Minibinder variants against an antibiotic biosynthesis monooxygenase

The target was an antibiotic biosynthesis monooxygenase from Pseudomonadota.

Target sequence: MIVVVGSALILDGRGEEALALSLDHVRRSRAEPGCMSHFVHHDAENPRRLVFVEEWQDLPALQMHFQVPESRKFAKALASLCDGRPSMQVYESETVDPFRQSDHTR

Starting binder sequence: MSLVERIAKRYKERYGDDSEVYINLFLNQAERNGLASPSADRSEVVKIARLLFGNELDEVLKEL

Predicted structure:
Amino acid sequence: MIVVVGSALILDGRGEEALALSLDHVRRSRAEPGCMSHFVHHDAENPRRLVFVEEWQDLPALQMHFQVPESRKFAKALASLCDGRPSMQVYESETVDPFRQSDHTR
Amino acid sequence: MSLVERIAKRYKERYGDDSEVYINLFLNQAERNGLASPSADRSEVVKIARLLFGNELDEVLKEL
């Protein structure tokens, strides 16, 4: 499973436009093959910062997502509304059962 | 010039200004992973580039 954490600091006065574009993007992305979740949030300590949290089945699904024309258009539009550049970190991850114990635990 | 810089430059030359956002994401991701130096592992750089550029990377790599 692939986890993506993105961050975008929005120019003052551009928050409504950026949020509308982001909501359209996340809703569209959830319909893509291999998208397990895609959400946008405000940073509670800096409302101009949008934070994207995404879960993708595998790298090929995320790769296909980056090639969707509407996703590429969104990335360009969002960047034009940012103070600086959007950032992104991609993690290869595995869901774990926190209640699964070794032989030494009960 | 690092492999990251060579890829970014060639990709922009081939795919134009509309690719700038994806190029900047690639550069940022490579820097965060310590891959922006001339000594960076080619396979690790290509992995990140493949994620962002998809099959278009094949054309870029042919031209390096």

Every structure and every effect on binding described here was predicted by computation, and none was measured.

1. N24D/R50Y was predicted to leave binding about where it was in the starting design, which served as the first template. The mutations put a negative charge on binder helix 2 and exchanged a positive charge on helix 3 for an aromatic ring. Neither the template nor the candidate could be placed on the target with confidence, so there were no reliable contacts to compare. Neither mutation was kept.

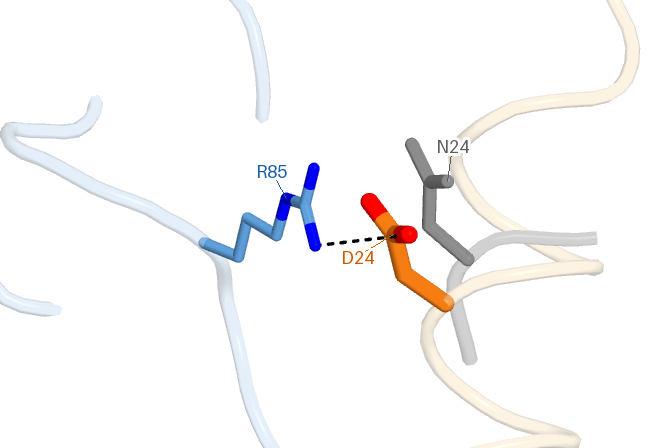
Binder mutation N24D is shown with target R85, with the old side chain in gray, the new one in orange and the target residue in blue. Here and below, any dashes link polar atoms that lie close in one sampled model; a bond that most other predictions lack is treated as absent in the text.

2. L52I was computed to be unfavorable. This mutation in binder helix 3 preserved size and hydrophobicity but moved the side-chain branch next to the backbone, an arrangement that helices generally accommodate less well. That may have contributed, although the binding mode was uncertain with either residue. The template kept L52.

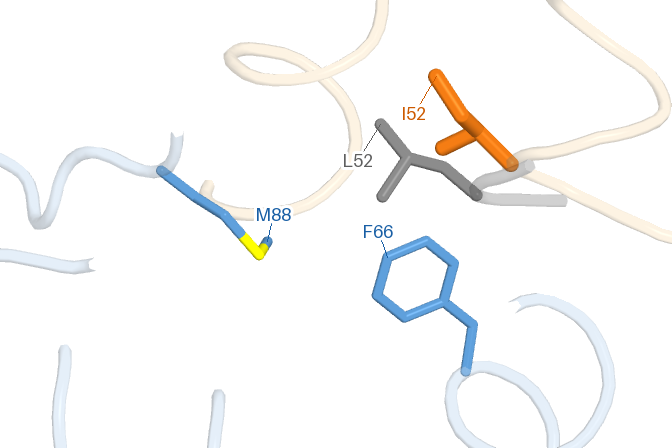
Binder mutation L52I is shown with target F66 and M88.

3. N33H/F53T scored below the template in predicted binding. An amide in binder helix 2 became an imidazole, and a large aromatic residue in helix 3 became small and polar. No dependable model of the complex emerged, and this candidate alone could not show which mutation was responsible. The pair was dropped.

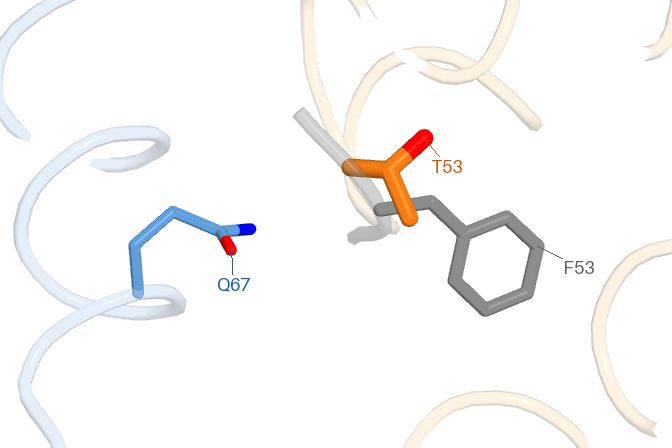
Binder mutation F53T is shown with target Q67.

4. F53T on its own was predicted to impair binding, so it did not need N33H to do harm. The binder again had no settled position on the target, and contacts offered no explanation. One possibility is that the phenylalanine supplied hydrophobic packing to the binder's own fold, which threonine could not replace. The template was unchanged.

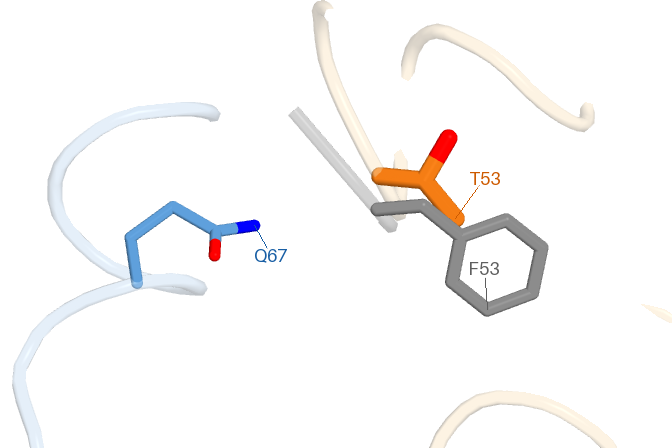
The single binder mutation F53T is shown with target Q67.

5. The F53H/G54Y candidate was expected to be a weaker binder and was set aside. Its placement on the target was unresolved. Histidine retained a ring in binder helix 3 but, like threonine, was more polar than phenylalanine, consistent with a preference for a hydrophobic residue at position 53. Tyrosine may also have restricted the adjoining loop, where glycine allowed unusual backbone angles. The two effects could not be separated.

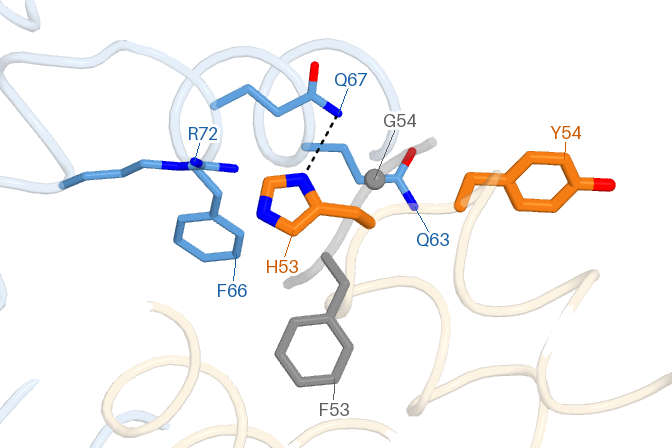
Binder mutations F53H/G54Y are shown with target Q63, F66, Q67 and R72.

6. E56I was predicted to diminish binding. It replaced a helix-friendly acidic residue in binder helix 4 with a branched hydrocarbon incapable of forming salt bridges. Either the lost charge or the poorer fit to a helix could have mattered, but the modelled complexes were too uncertain to tell. E56 stayed.

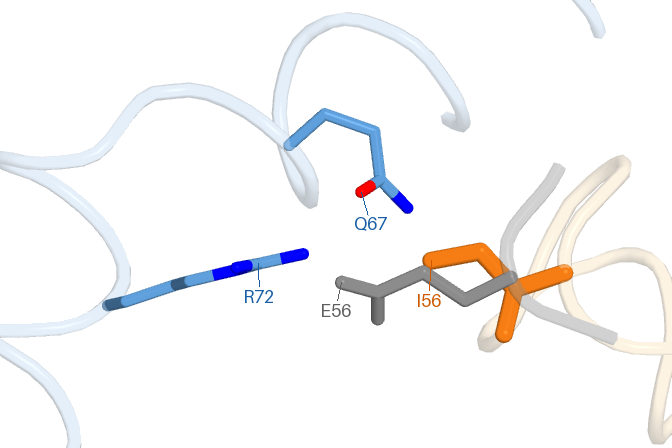
Binder mutation E56I is shown with target Q67 and R72.

7. With Y22D/R32S, computed binding scored below that of the template. Both mutations shortened side chains on binder helix 2, and together they removed an aromatic ring and made the helix more negative. There was still no trustworthy interface from which to assign the loss to either one, and the starting design remained the template.

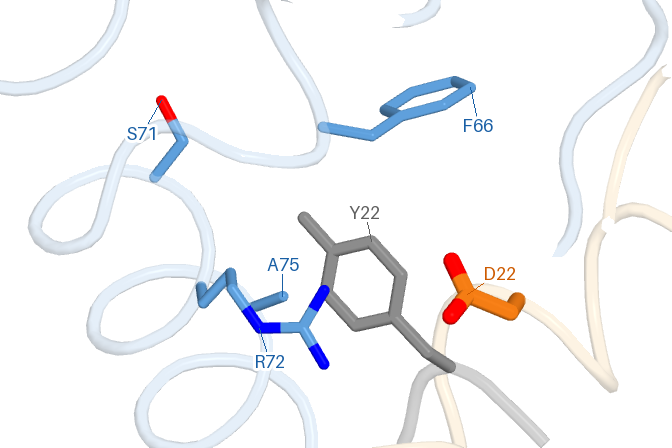
Binder mutation Y22D is shown with target F66, S71, R72 and A75.

8. L25F was predicted to boost binding greatly. Whereas the L25 template had no well-defined position on the target, this candidate docked confidently, with F25 in binder helix 2 lying against target P86, S87 and M88, where a loop runs into a strand. Proline rings and methionine side chains are both good partners for an aromatic face, so the broader, flatter phenylalanine probably covered this patch in a way that leucine could not. The candidate became the template.

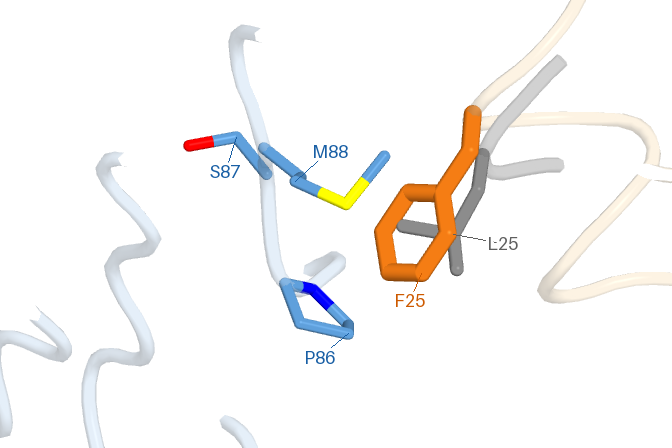
Binder mutation L25F is shown with target P86, S87 and M88.

9. N28D/R32A, both in binder helix 2, was computed to be favorable. N28 had made no lasting contact with the target, whereas D28 formed a salt bridge with target R85 and a hydrogen bond from its own backbone to target Q89. Binder R32 had rested against Q89, which A32 only grazed, and the hydrogen bond from binder N24 to R85 was lost. The new charge pair plausibly outweighed these losses, and removing an arginine may also have eased the approach to the positive R85. Neither mutation was tested alone, and both were carried into the new template alongside L25F.

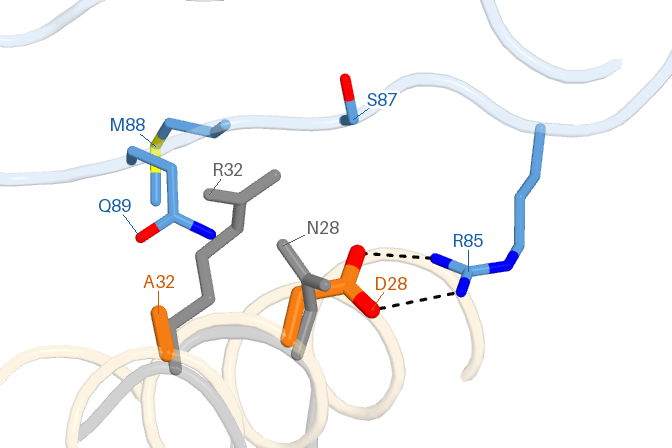
Binder mutations N28D/R32A are shown with target R85, S87, M88 and Q89.

10. Y22M/D28A was expected to give a much weaker binder. In the template, Y22 on binder helix 2 lay against target F66 and R72 and hydrogen-bonded to the backbone of F66, while D28, farther along the helix, paired with target R85. Methionine offered neither the ring nor the hydroxyl, and alanine had no charge. The candidate could no longer be docked reliably and was rejected, with each mutation's share of the loss unknown.

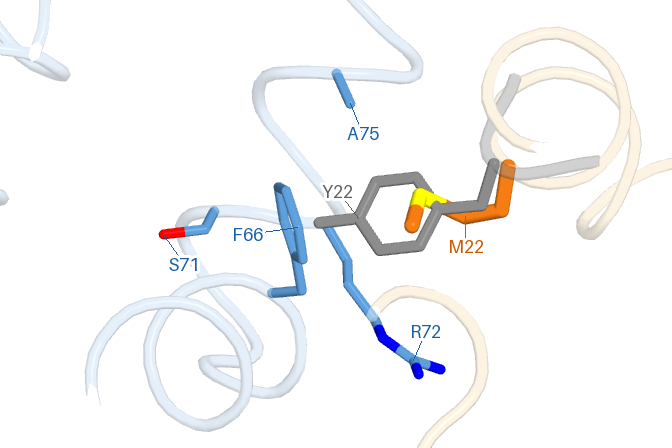
Binder mutation Y22M is shown with target F66, S71, R72 and A75.

11. R50L was predicted to impair binding severely. R50, in binder helix 3, had only brushed target Q63, and L50 actually gained a hydrogen bond to that residue through its backbone. The contacts therefore did not explain the result. The arginine may have supported the binder's own fold or charge balance, but that is conjecture. The template retained R50.

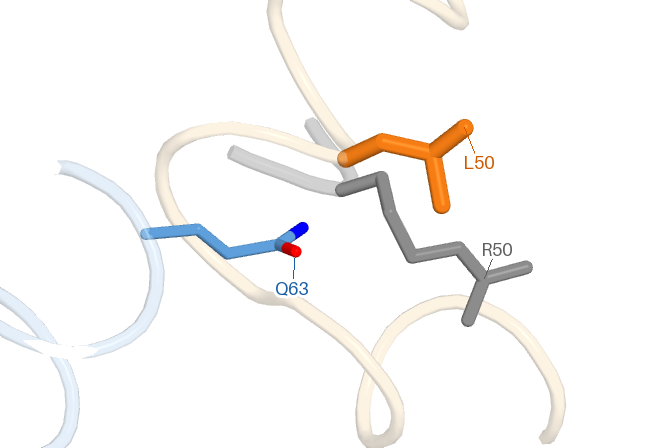
Binder mutation R50L is shown with target Q63.

12. D18Q scored below the template in the binding prediction. D18, early in binder helix 2, had sat against target K76 and formed a salt bridge with it, whereas the neutral Q18 made only glancing contact. A separate salt bridge, between binder K47 and target E92, also disappeared. The simplest inference is that the lysine favored a negatively charged partner, for which a polar amide was a poor substitute. D18 was kept.

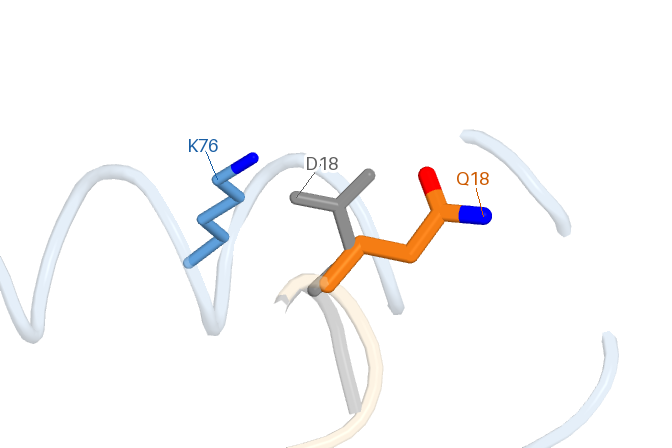
Binder mutation D18Q is shown with target K76.

13. Y22E/Q29F was computed to be strongly unfavorable. Q29 in binder helix 2 had leaned on target V90 and hydrogen-bonded to its backbone, a bond that a phenylalanine side chain cannot make. Glutamate at position 22 removed the ring that had met target F66 and R72. Although an acid might in principle pair with R72, no convincing bound arrangement was found. Either mutation could have caused the loss, and neither was adopted.

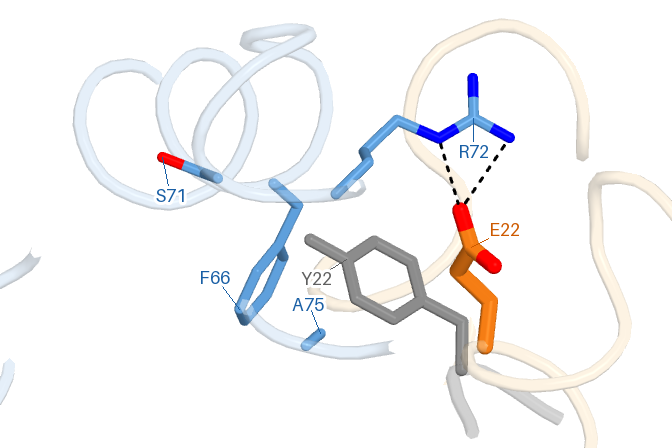
Binder mutation Y22E is shown with target F66, S71, R72 and A75.

14. Y22D/D28W was predicted to diminish binding sharply. Aspartate was probably too short and polar to reproduce the tyrosine's contacts with target F66 and R72, and tryptophan put a bulky neutral ring where a carboxylate had paired with target R85. As with Y22M/D28A, changing both of these helix 2 positions left the binder without a defined placement and their separate contributions unresolved. The template stood.

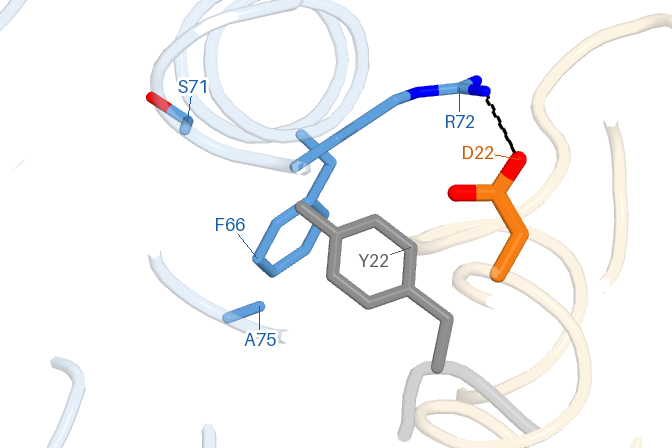
Binder mutation Y22D is shown alongside target F66, S71, R72 and A75.

15. The Y22P candidate was expected to be a far weaker binder. Here a mutation at position 22 was enough by itself to make the docking uncertain. Proline lacked the ring surface and hydroxyl with which tyrosine had engaged target F66 and R72, but it also lacked a backbone amide hydrogen and may have distorted binder helix 2. The result thus could not distinguish lost contacts from a damaged helix. Y22 remained.

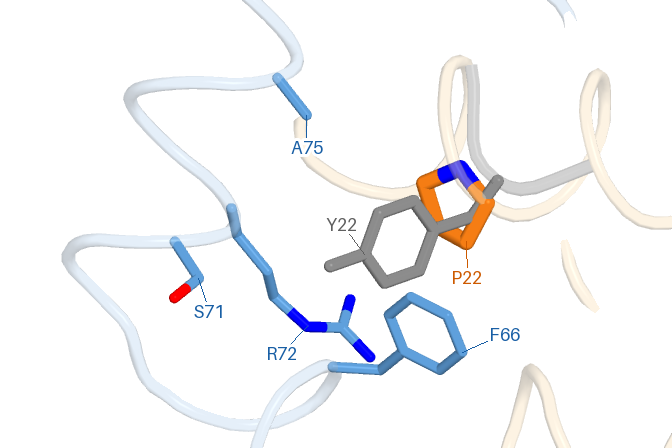
Binder mutation Y22P is shown with target F66, S71, R72 and A75.

16. L52F was predicted to improve binding. L52 in binder helix 3 had nestled against target F66, with its backbone hydrogen-bonded to target Q67. F52 preserved both interactions and also reached target M88, a residue contacted by binder F25. The larger ring probably filled the hydrophobic space between the target's helix and strand more completely. Isoleucine, tried earlier on the starting design, had offered no such extra reach. L52F entered the template.

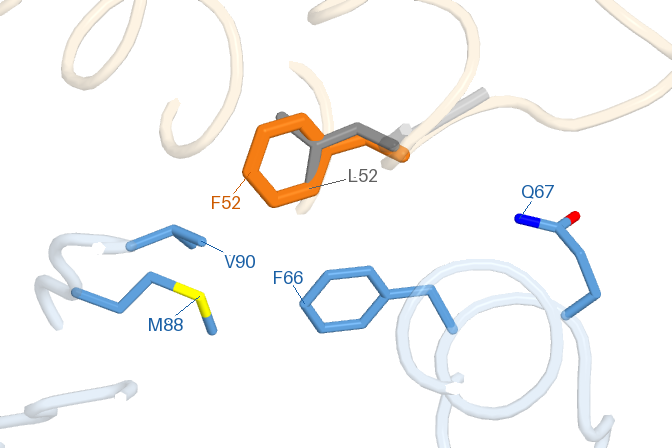
Binder mutation L52F is shown with target F66, Q67, M88 and V90.

17. Y22W/G54S scored far below the updated template in predicted binding. Y22 had contacted target F66, R72 and A75 and hydrogen-bonded to the F66 backbone, but W22 retained only the contact with A75. In the binder loop, G54 had lightly touched target Q63 and Q67, while S54 made no persistent contact. Also lost were the packing of binder V21 against A75, the backbone hydrogen bond from binder F52 to Q67, and the salt bridge from binder E56 to R72. This side of the interface appeared to have loosened, perhaps because the indole was too large, because serine altered the loop, or both. The candidate was not kept.

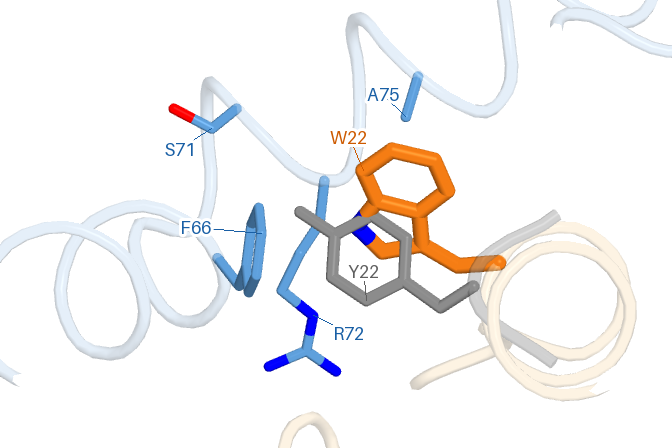
Binder mutation Y22W is shown with target F66, S71, R72 and A75.

The best design overall was candidate 16, which carried L25F/N28D/R32A/L52F relative to the start. It was expected to be a far stronger binder than the starting design, and its interface was modelled with confidence.

Final binder sequence: MSLVERIAKRYKERYGDDSEVYINFFLDQAEANGLASPSADRSEVVKIARLFFGNELDEVLKEL

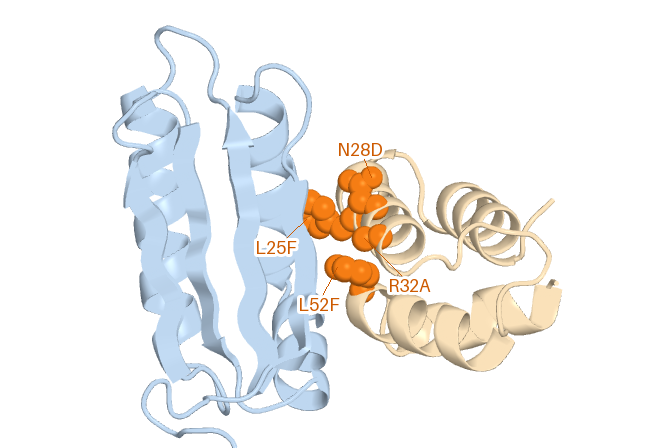
The whole final complex is shown with the target in pale blue, the binder in pale orange and the side chains that differ from the start as orange spheres.

The predictions favored a binder that covers the target's hydrophobic surface with aromatic side chains from helices 2 and 3. Phenylalanine was preferred to leucine both at binder position 25, against target P86, S87 and M88, and at position 52, against target F66 and M88. Single mutations supported each preference, with the larger gain at position 25. Tyrosine suited position 22, where it met target F66, R72 and A75 and hydrogen-bonded to the F66 backbone. Binder L51 added packing against target L59, L62, Q63, F66 and V90, as did binder V21 against target A75, although neither was varied.

Around this core, the predictions favored acidic residues facing the target's basic ones: binder D18 with target K76, D28 with R85, and E56 with R72. The evidence was most direct for D18, since D28 arrived together with A32, and E56 was mutated only before the binder docked reliably. In the final model, binder Q29 also hydrogen-bonded to the backbone of target V90, binder Y11 hydrogen-bonded to target R72, and binder N24 lay against target R85.

The predictions argued against neutralizing those acids or replacing Y22, though every substitution of that tyrosine except proline came with a second mutation. On the starting design, they also disfavored isoleucine at binder position 52 and threonine at position 53. Finally, R50L carried a large predicted penalty even though R50 hardly met the target, so sparse contact was no assurance that a position was free to change.